# A nanobody interface on a YgjP-like metallopeptidase

A largely helical surface poses a particular chemical problem. Most of its backbone is already hydrogen-bonded, so a binder must rely on side chains, covering nonpolar ones without leaving buried polar groups unpaired. The target here was the YgjP-like metallopeptidase domain-containing protein from Ferrovum sp., possibly just one domain of it, and the binder was a nanobody. All structures were computed, and every statement about binding is a prediction from a modeled interface, not a measurement.

Target sequence: MRLSLDSGPTRLEGEVLYLNPGRGDITVALQRWYQAQALPFFLPRVAHYAGQLGVPLPAVALSNARRRWGSCHARGMIRLNWRLLKASLAEMDYVIAHEVAHLRHMNHGPTFRETLQCLYPNHAEAHRTLRERGFLYHAF

Starting nanobody: QVQLQESGGGLVQAGGSLRLSCAASGSISSNNSMTWYRQAPGKQREWVATMHVKDRTIYASSVEGRFTLSRDNAKNTVYLQMNSLKPEDTAVYYCNLLLNGKDYWGQGTQVTVSS

Numbering runs sequentially along each chain and follows no antibody scheme. In each round, a script edited the working design, the best nanobody so far, and the result was compared with it. Edits came in pairs, so each outcome belongs to both.

## CDR2 and CDR3

Round 1 combined I58L in CDR2 with G101T in CDR3. The starting nanobody had no reliable placement on the target, so its contacts were unknown. The variant ranked about level with it and was not kept. Shifting a branch at 58 and adding a small polar side chain at 101 left the placement unresolved.

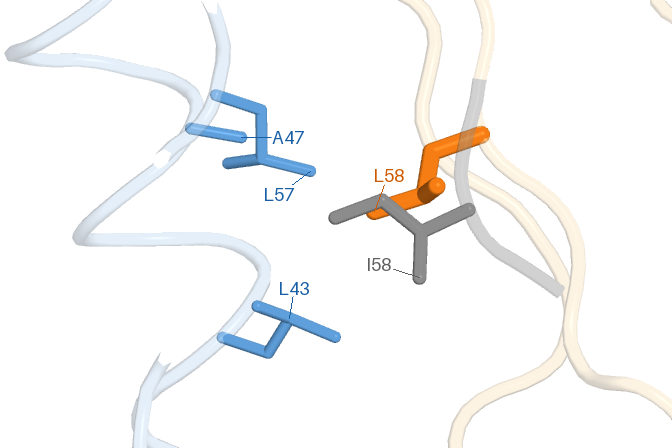
I58L is shown with the old side chain in gray, the new one in orange, and target L43, A47 and L57 in blue. In every panel, a dashed line is a polar contact in that particular model; a bond that most other predictions lack is treated as absent in the text.

Round 2 made T50Y and R56K in CDR2, introducing an aromatic ring and exchanging one positive side chain for another. Computed binding went down, with no dependable structure to explain why.

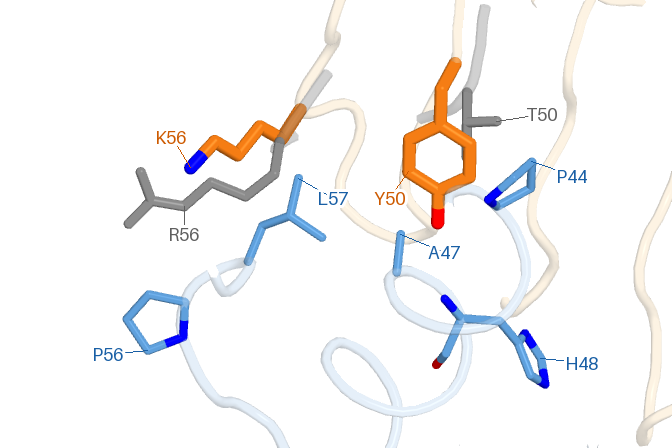
T50Y and R56K are shown with target P44, A47, H48, P56 and L57.

In round 3, T50V replaced a hydroxyl with a methyl, and G101I added a branched hydrocarbon. This variant scored below the working design. The extra nonpolar surface brought no clear binding mode.

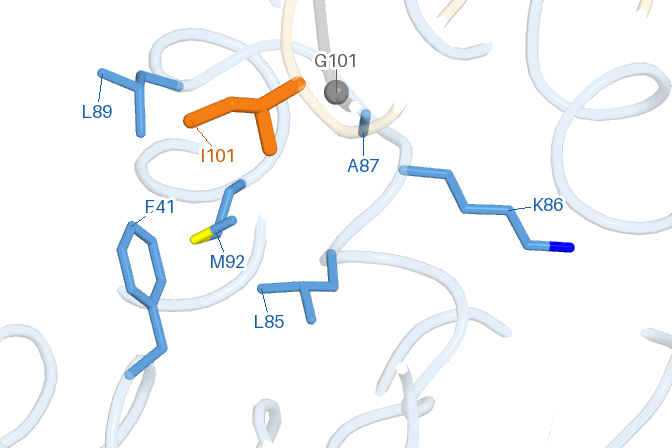
G101I is shown in an overlay with target F41, L85, K86, A87, L89 and M92.

## Position 31 in CDR1

Round 4 paired N31T in CDR1 with G101M, which put a long, flexible side chain in CDR3. The pair ranked lower, and its contacts could not be assigned.

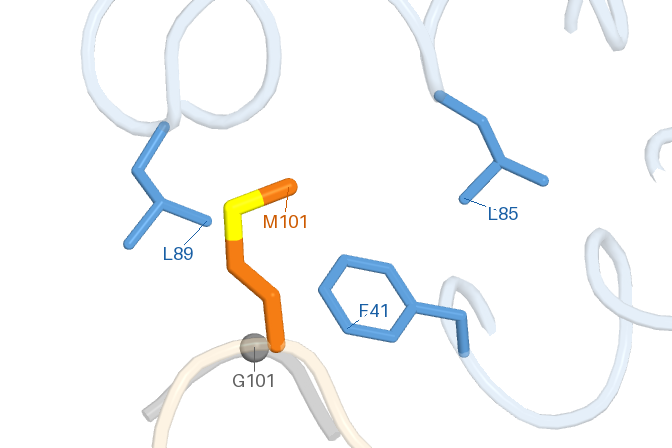
G101M is shown in an overlay with target F41, L85 and L89.

Round 5 shortened the same CDR1 residue with N31S and added a positive charge to CDR2 with T50R. By the model, the result was less likely to bind. Its orientation was too uncertain to suggest a cause.

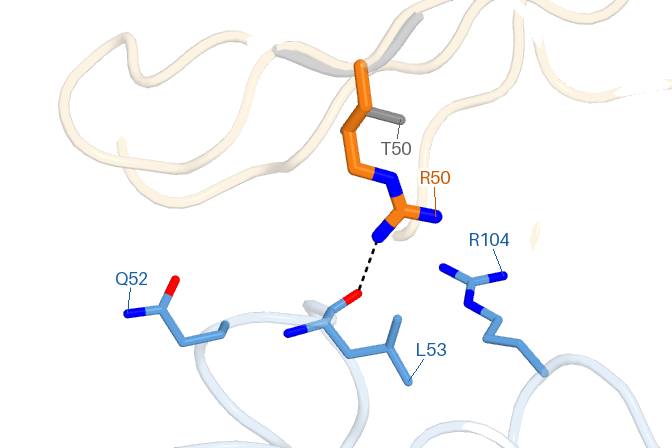
T50R is shown in an overlay with target Q52, L53 and R104.

Round 6 introduced opposite charges through N31K and G101D. Computed binding fell, and neither charge had an identifiable partner.

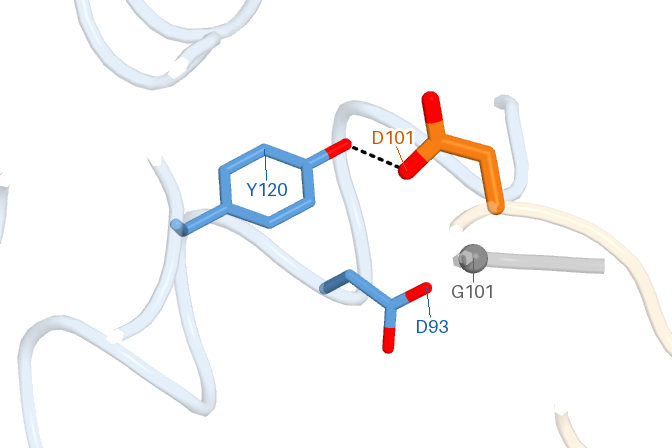
G101D is shown in an overlay with target D93 and Y120.

## Across the three loops

Round 7 made CDR1 more acidic with S33D and moved a CDR3 branch nearer the backbone with L98I. It ranked below the working design, again without a trustworthy placement.

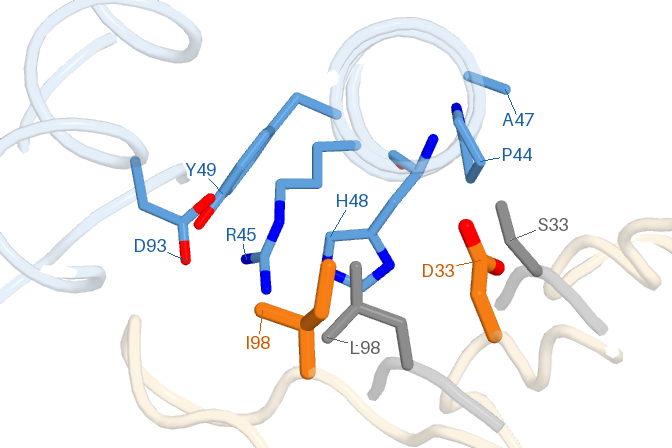
S33D and L98I are shown with target P44, R45, A47, H48, Y49 and D93.

Round 8 repeated L98I alongside D103H, which removed a negative charge from CDR3. The variant scored lower, and the uncertain complex offered no explanation.

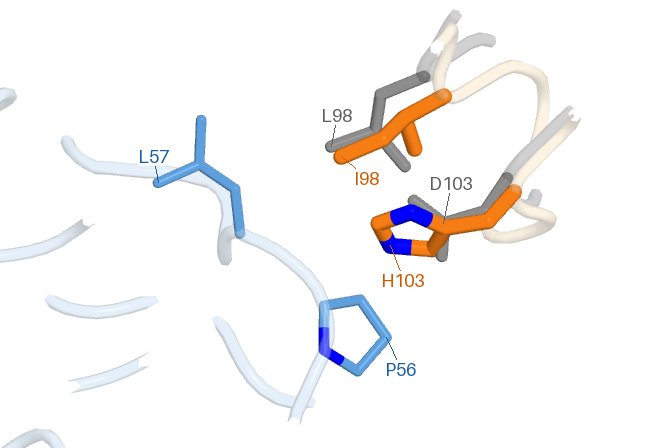
L98I and D103H are shown in an overlay with target P56 and L57.

In round 9, K54N and I58T gave CDR2 smaller, neutral, polar side chains. The model judged this nanobody less likely to bind and could not place it firmly. The starting sequence remained the working design.

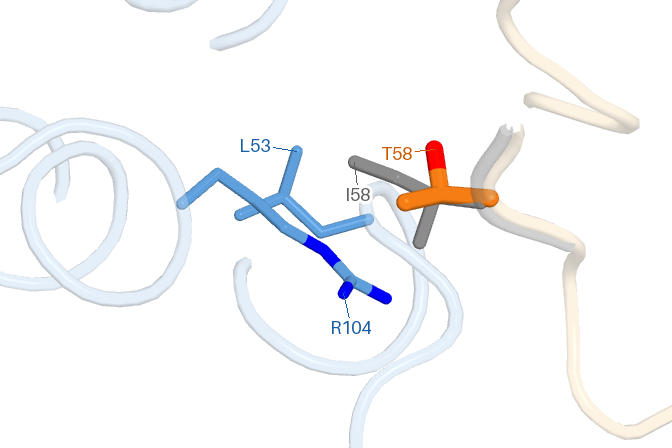
I58T is shown in an overlay with target L53 and R104.

Round 10 put small, beta-branched residues in CDR1 and CDR3 through S33T and G101V, where neither old residue had known contacts. Computed binding rose sharply, and both edits were carried forward. The nanobody now had a defined placement: T33 hydrogen-bonded to target H48 and lay against it, while V101 rested on target Y120. Threonine keeps serine's hydroxyl while adding a methyl, and valine offers a compact nonpolar surface to an aromatic ring. Either may also have steadied its loop.

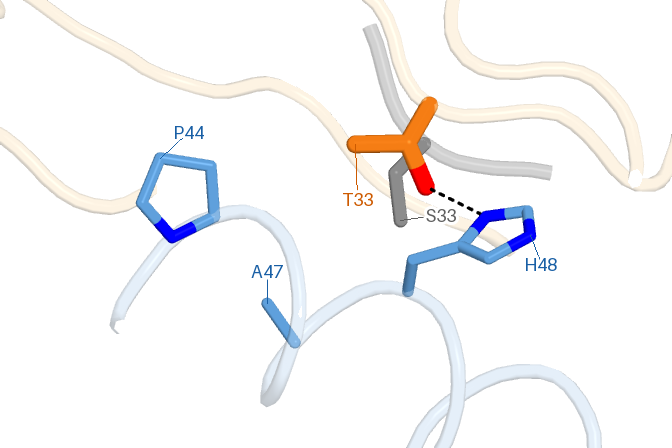
S33T is shown with target P44, A47 and H48.

Round 11 tried I58A and D103E. Binder I58 had nestled against target L43 and L57, and D103 had formed a salt bridge with target R45. The variant ranked far lower and lost its defined placement. Alanine was probably too short to reach the leucines, and glutamate, despite keeping the charge, may have held it in the wrong place.

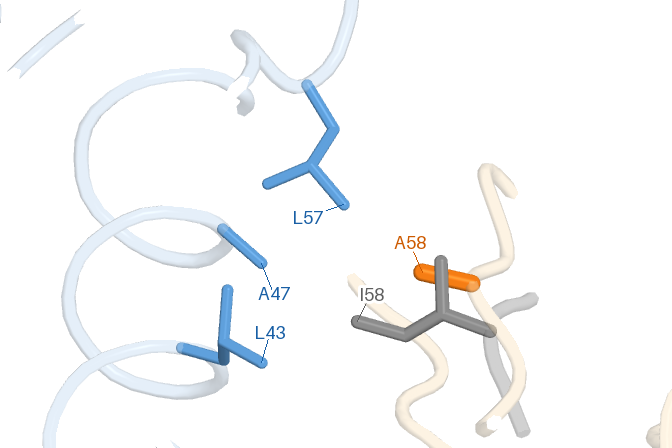
I58A is shown with target L43, A47 and L57.

Round 12 made T33E and V101L, enlarging the residues that met target H48 and Y120. By the model, binding became far less likely, and no new contacts could be trusted. Glutamate may have been unable to reproduce threonine's short hydrogen-bonding reach, or leucine may have fitted the ring less well than valine.

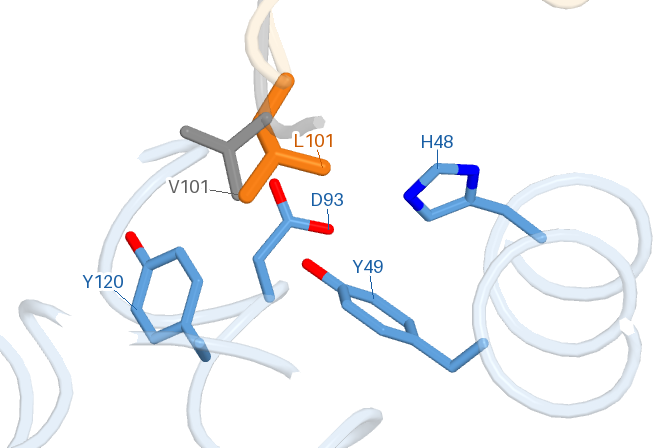
V101L is shown with target H48, Y49, D93 and Y120.

Round 13 edited CDR3 with L98Y and D103N. Binder L98 had lain against target R45 and H48, while D103 paired with that same arginine. The result scored far below the working design and had no settled orientation. Asparagine cannot form a salt bridge, and the rigid tyrosine ring may have crowded the helix.

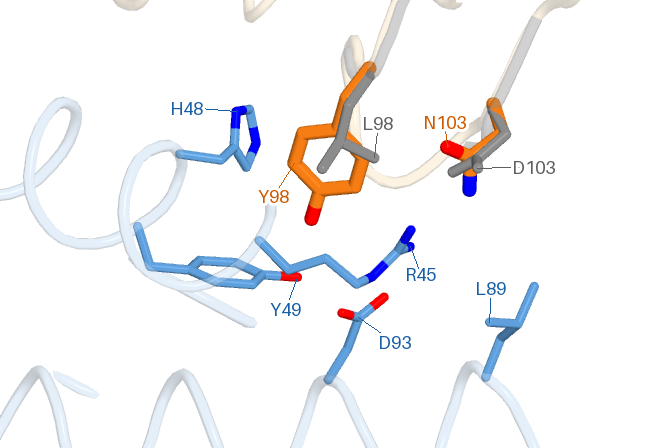
L98Y and D103N are shown in an overlay with target R45, H48, Y49, L89 and D93.

## The target's H48 helix and adjoining loop

Round 14 combined R56Q and L98M. Binder R56 had no consistent partner, whereas L98 touched target R45 and H48. The pair ranked higher and entered the working design. Q56 hydrogen-bonded to the backbone of target L57, M98 kept leucine's partners, and binder N31 gained a hydrogen bond to target Q52. A neutral amide plausibly suited the loop's exposed backbone, while flexible methionine may have adapted better to the helix.

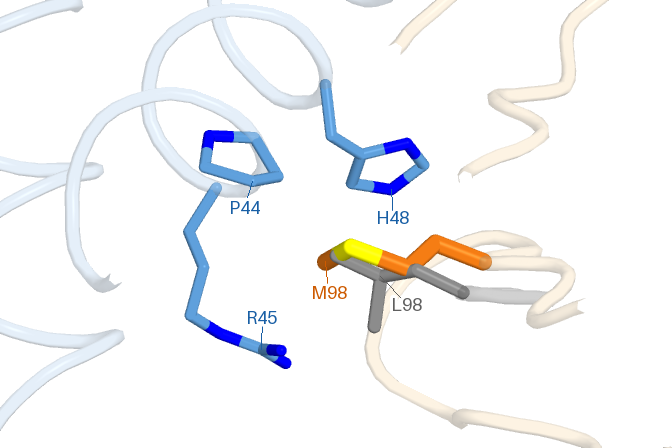
L98M is shown with target P44, R45 and H48.

Round 15 made Q56E and I58V, changing the residue bonded to the target L57 backbone and the one touching target L43 and L57. Computed binding dropped steeply. E56 only grazed target V55, P56 and L57, and V58 held no lasting contact. Binder N31 lost its bond to target Q52, although framework Q44 gained one to target W33. Charged glutamate cannot donate a hydrogen bond as glutamine can, and valine probably fell short of the leucines.

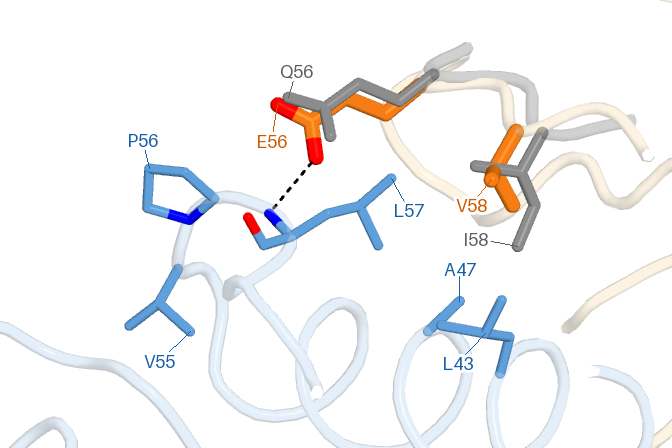
Q56E and I58V are shown with target L43, A47, V55, P56 and L57.

Round 16 placed T33Q and V101R at the positions facing target H48 and Y120. This nanobody ranked far lower and could not be placed reliably. As in round 12, longer side chains may have disrupted contacts that suited compact ones.

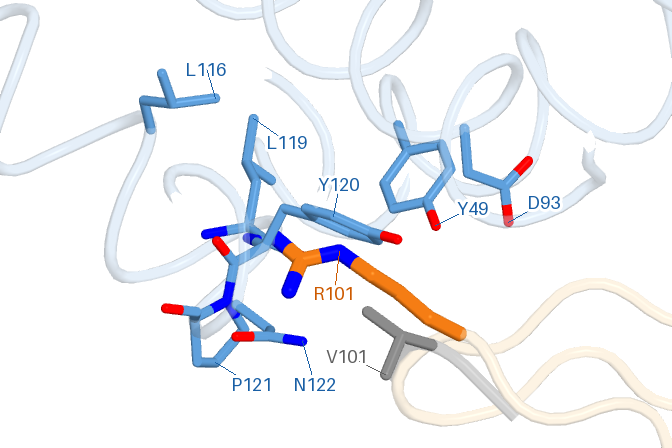
V101R is shown in an overlay with target Y49, D93, L119, Y120 and P121.

Round 17 paired H52T in CDR2 with L99Q in CDR3. Binder H52 had rested on target G51, and L99 had only brushed target H48. Computed binding went up, and both edits were kept. T52 touched target A47 as well as G51, while Q99 remained peripheral. Binder K54 also reached target G51, and Q56 moved its backbone bond from target L57 to V55. Binder N31 lost its hydrogen bond to target Q52, and binder T35 lost contact with target P44. The smaller threonine may have let CDR2 settle closer where the helix carries little side-chain bulk, though L99Q could also have contributed.

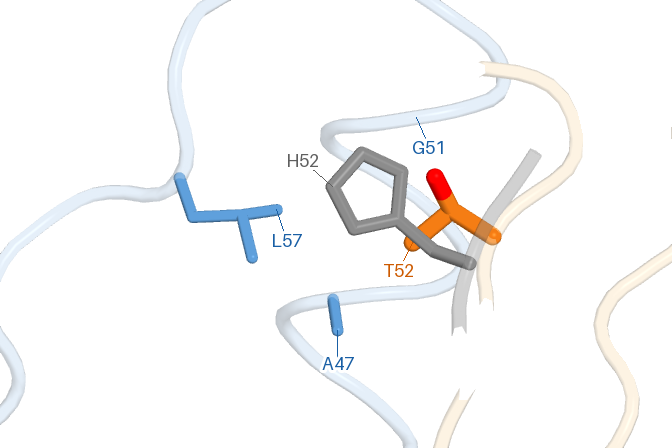
H52T is shown with target A47, G51 and L57.

Round 18 changed CDR1 through N31S and T33L. N31 had leaned on target Q52, and T33 had held its hydrogen bond to target H48. The variant scored far below the working design, and its placement became uncertain. Leucine lacks the hydroxyl needed for that bond, and serine may have been too short to reach Q52.

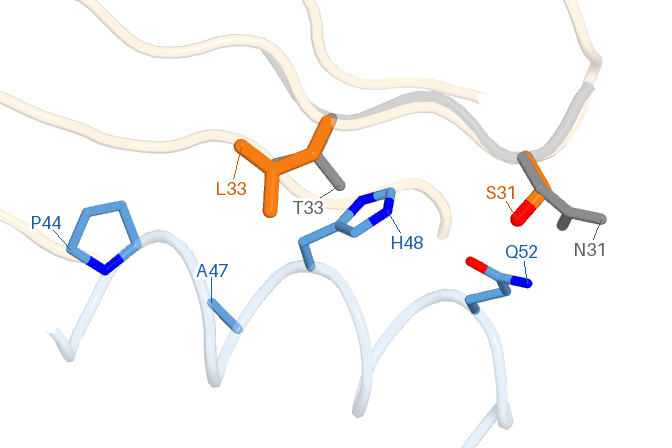
N31S and T33L are shown in an overlay with target P44, A47, H48 and Q52.

## The interface as a whole

The best design came from round 17 and carried S33T, H52T, R56Q, L98M, L99Q and G101V. It ranked far above the start, with a confidently predicted interface.

Final nanobody: QVQLQESGGGLVQAGGSLRLSCAASGSISSNNTMTWYRQAPGKQREWVATMTVKDQTIYASSVEGRFTLSRDNAKNTVYLQMNSLKPEDTAVYYCNLMQNVKDYWGQGTQVTVSS

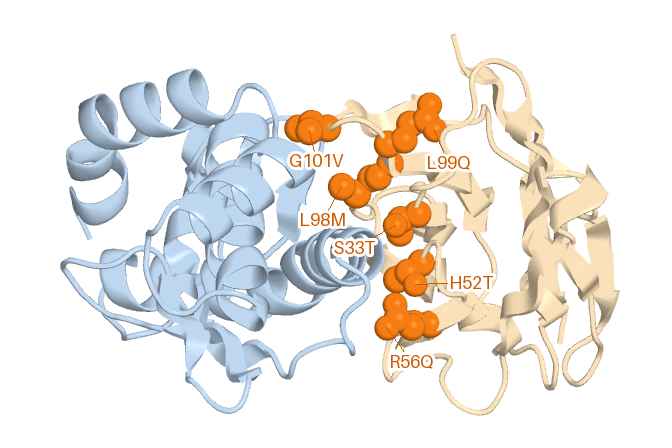
The final complex is shown with the target in pale blue, the binder in pale orange, and side chains that differ from the start as orange spheres.

Along the target helix, the predictions favored a compact hydroxyl-bearing residue at binder 33 for target H48, a flexible nonpolar one at 98 against target R45 and H48, and aspartate at 103 to pair with R45. They favored valine at 101 against target Y120. In CDR2, they preferred a small residue at 52 over target A47 and G51, a neutral amide at 56 for the target loop's backbone, and a full-sized aliphatic residue at 58 for target L43.

Unchanged residues completed the modeled interface. Binder N31 met target Q52, T50 met target P44, and V53 and K54 met target G51. In the framework, which was never edited, W47 covered target P40, L43 and P44, while Q44 touched target L12 and W33 and hydrogen-bonded to target Q37.

The predictions argued against long side chains at binder 33 and 101, shortening 58, an acid at 56, an aromatic ring at 98, and replacing D103 or N31. Replacements of T50 also ranked lower, but only before a placement had emerged. No edit was tested alone, so each of these preferences remains an inference from pairs.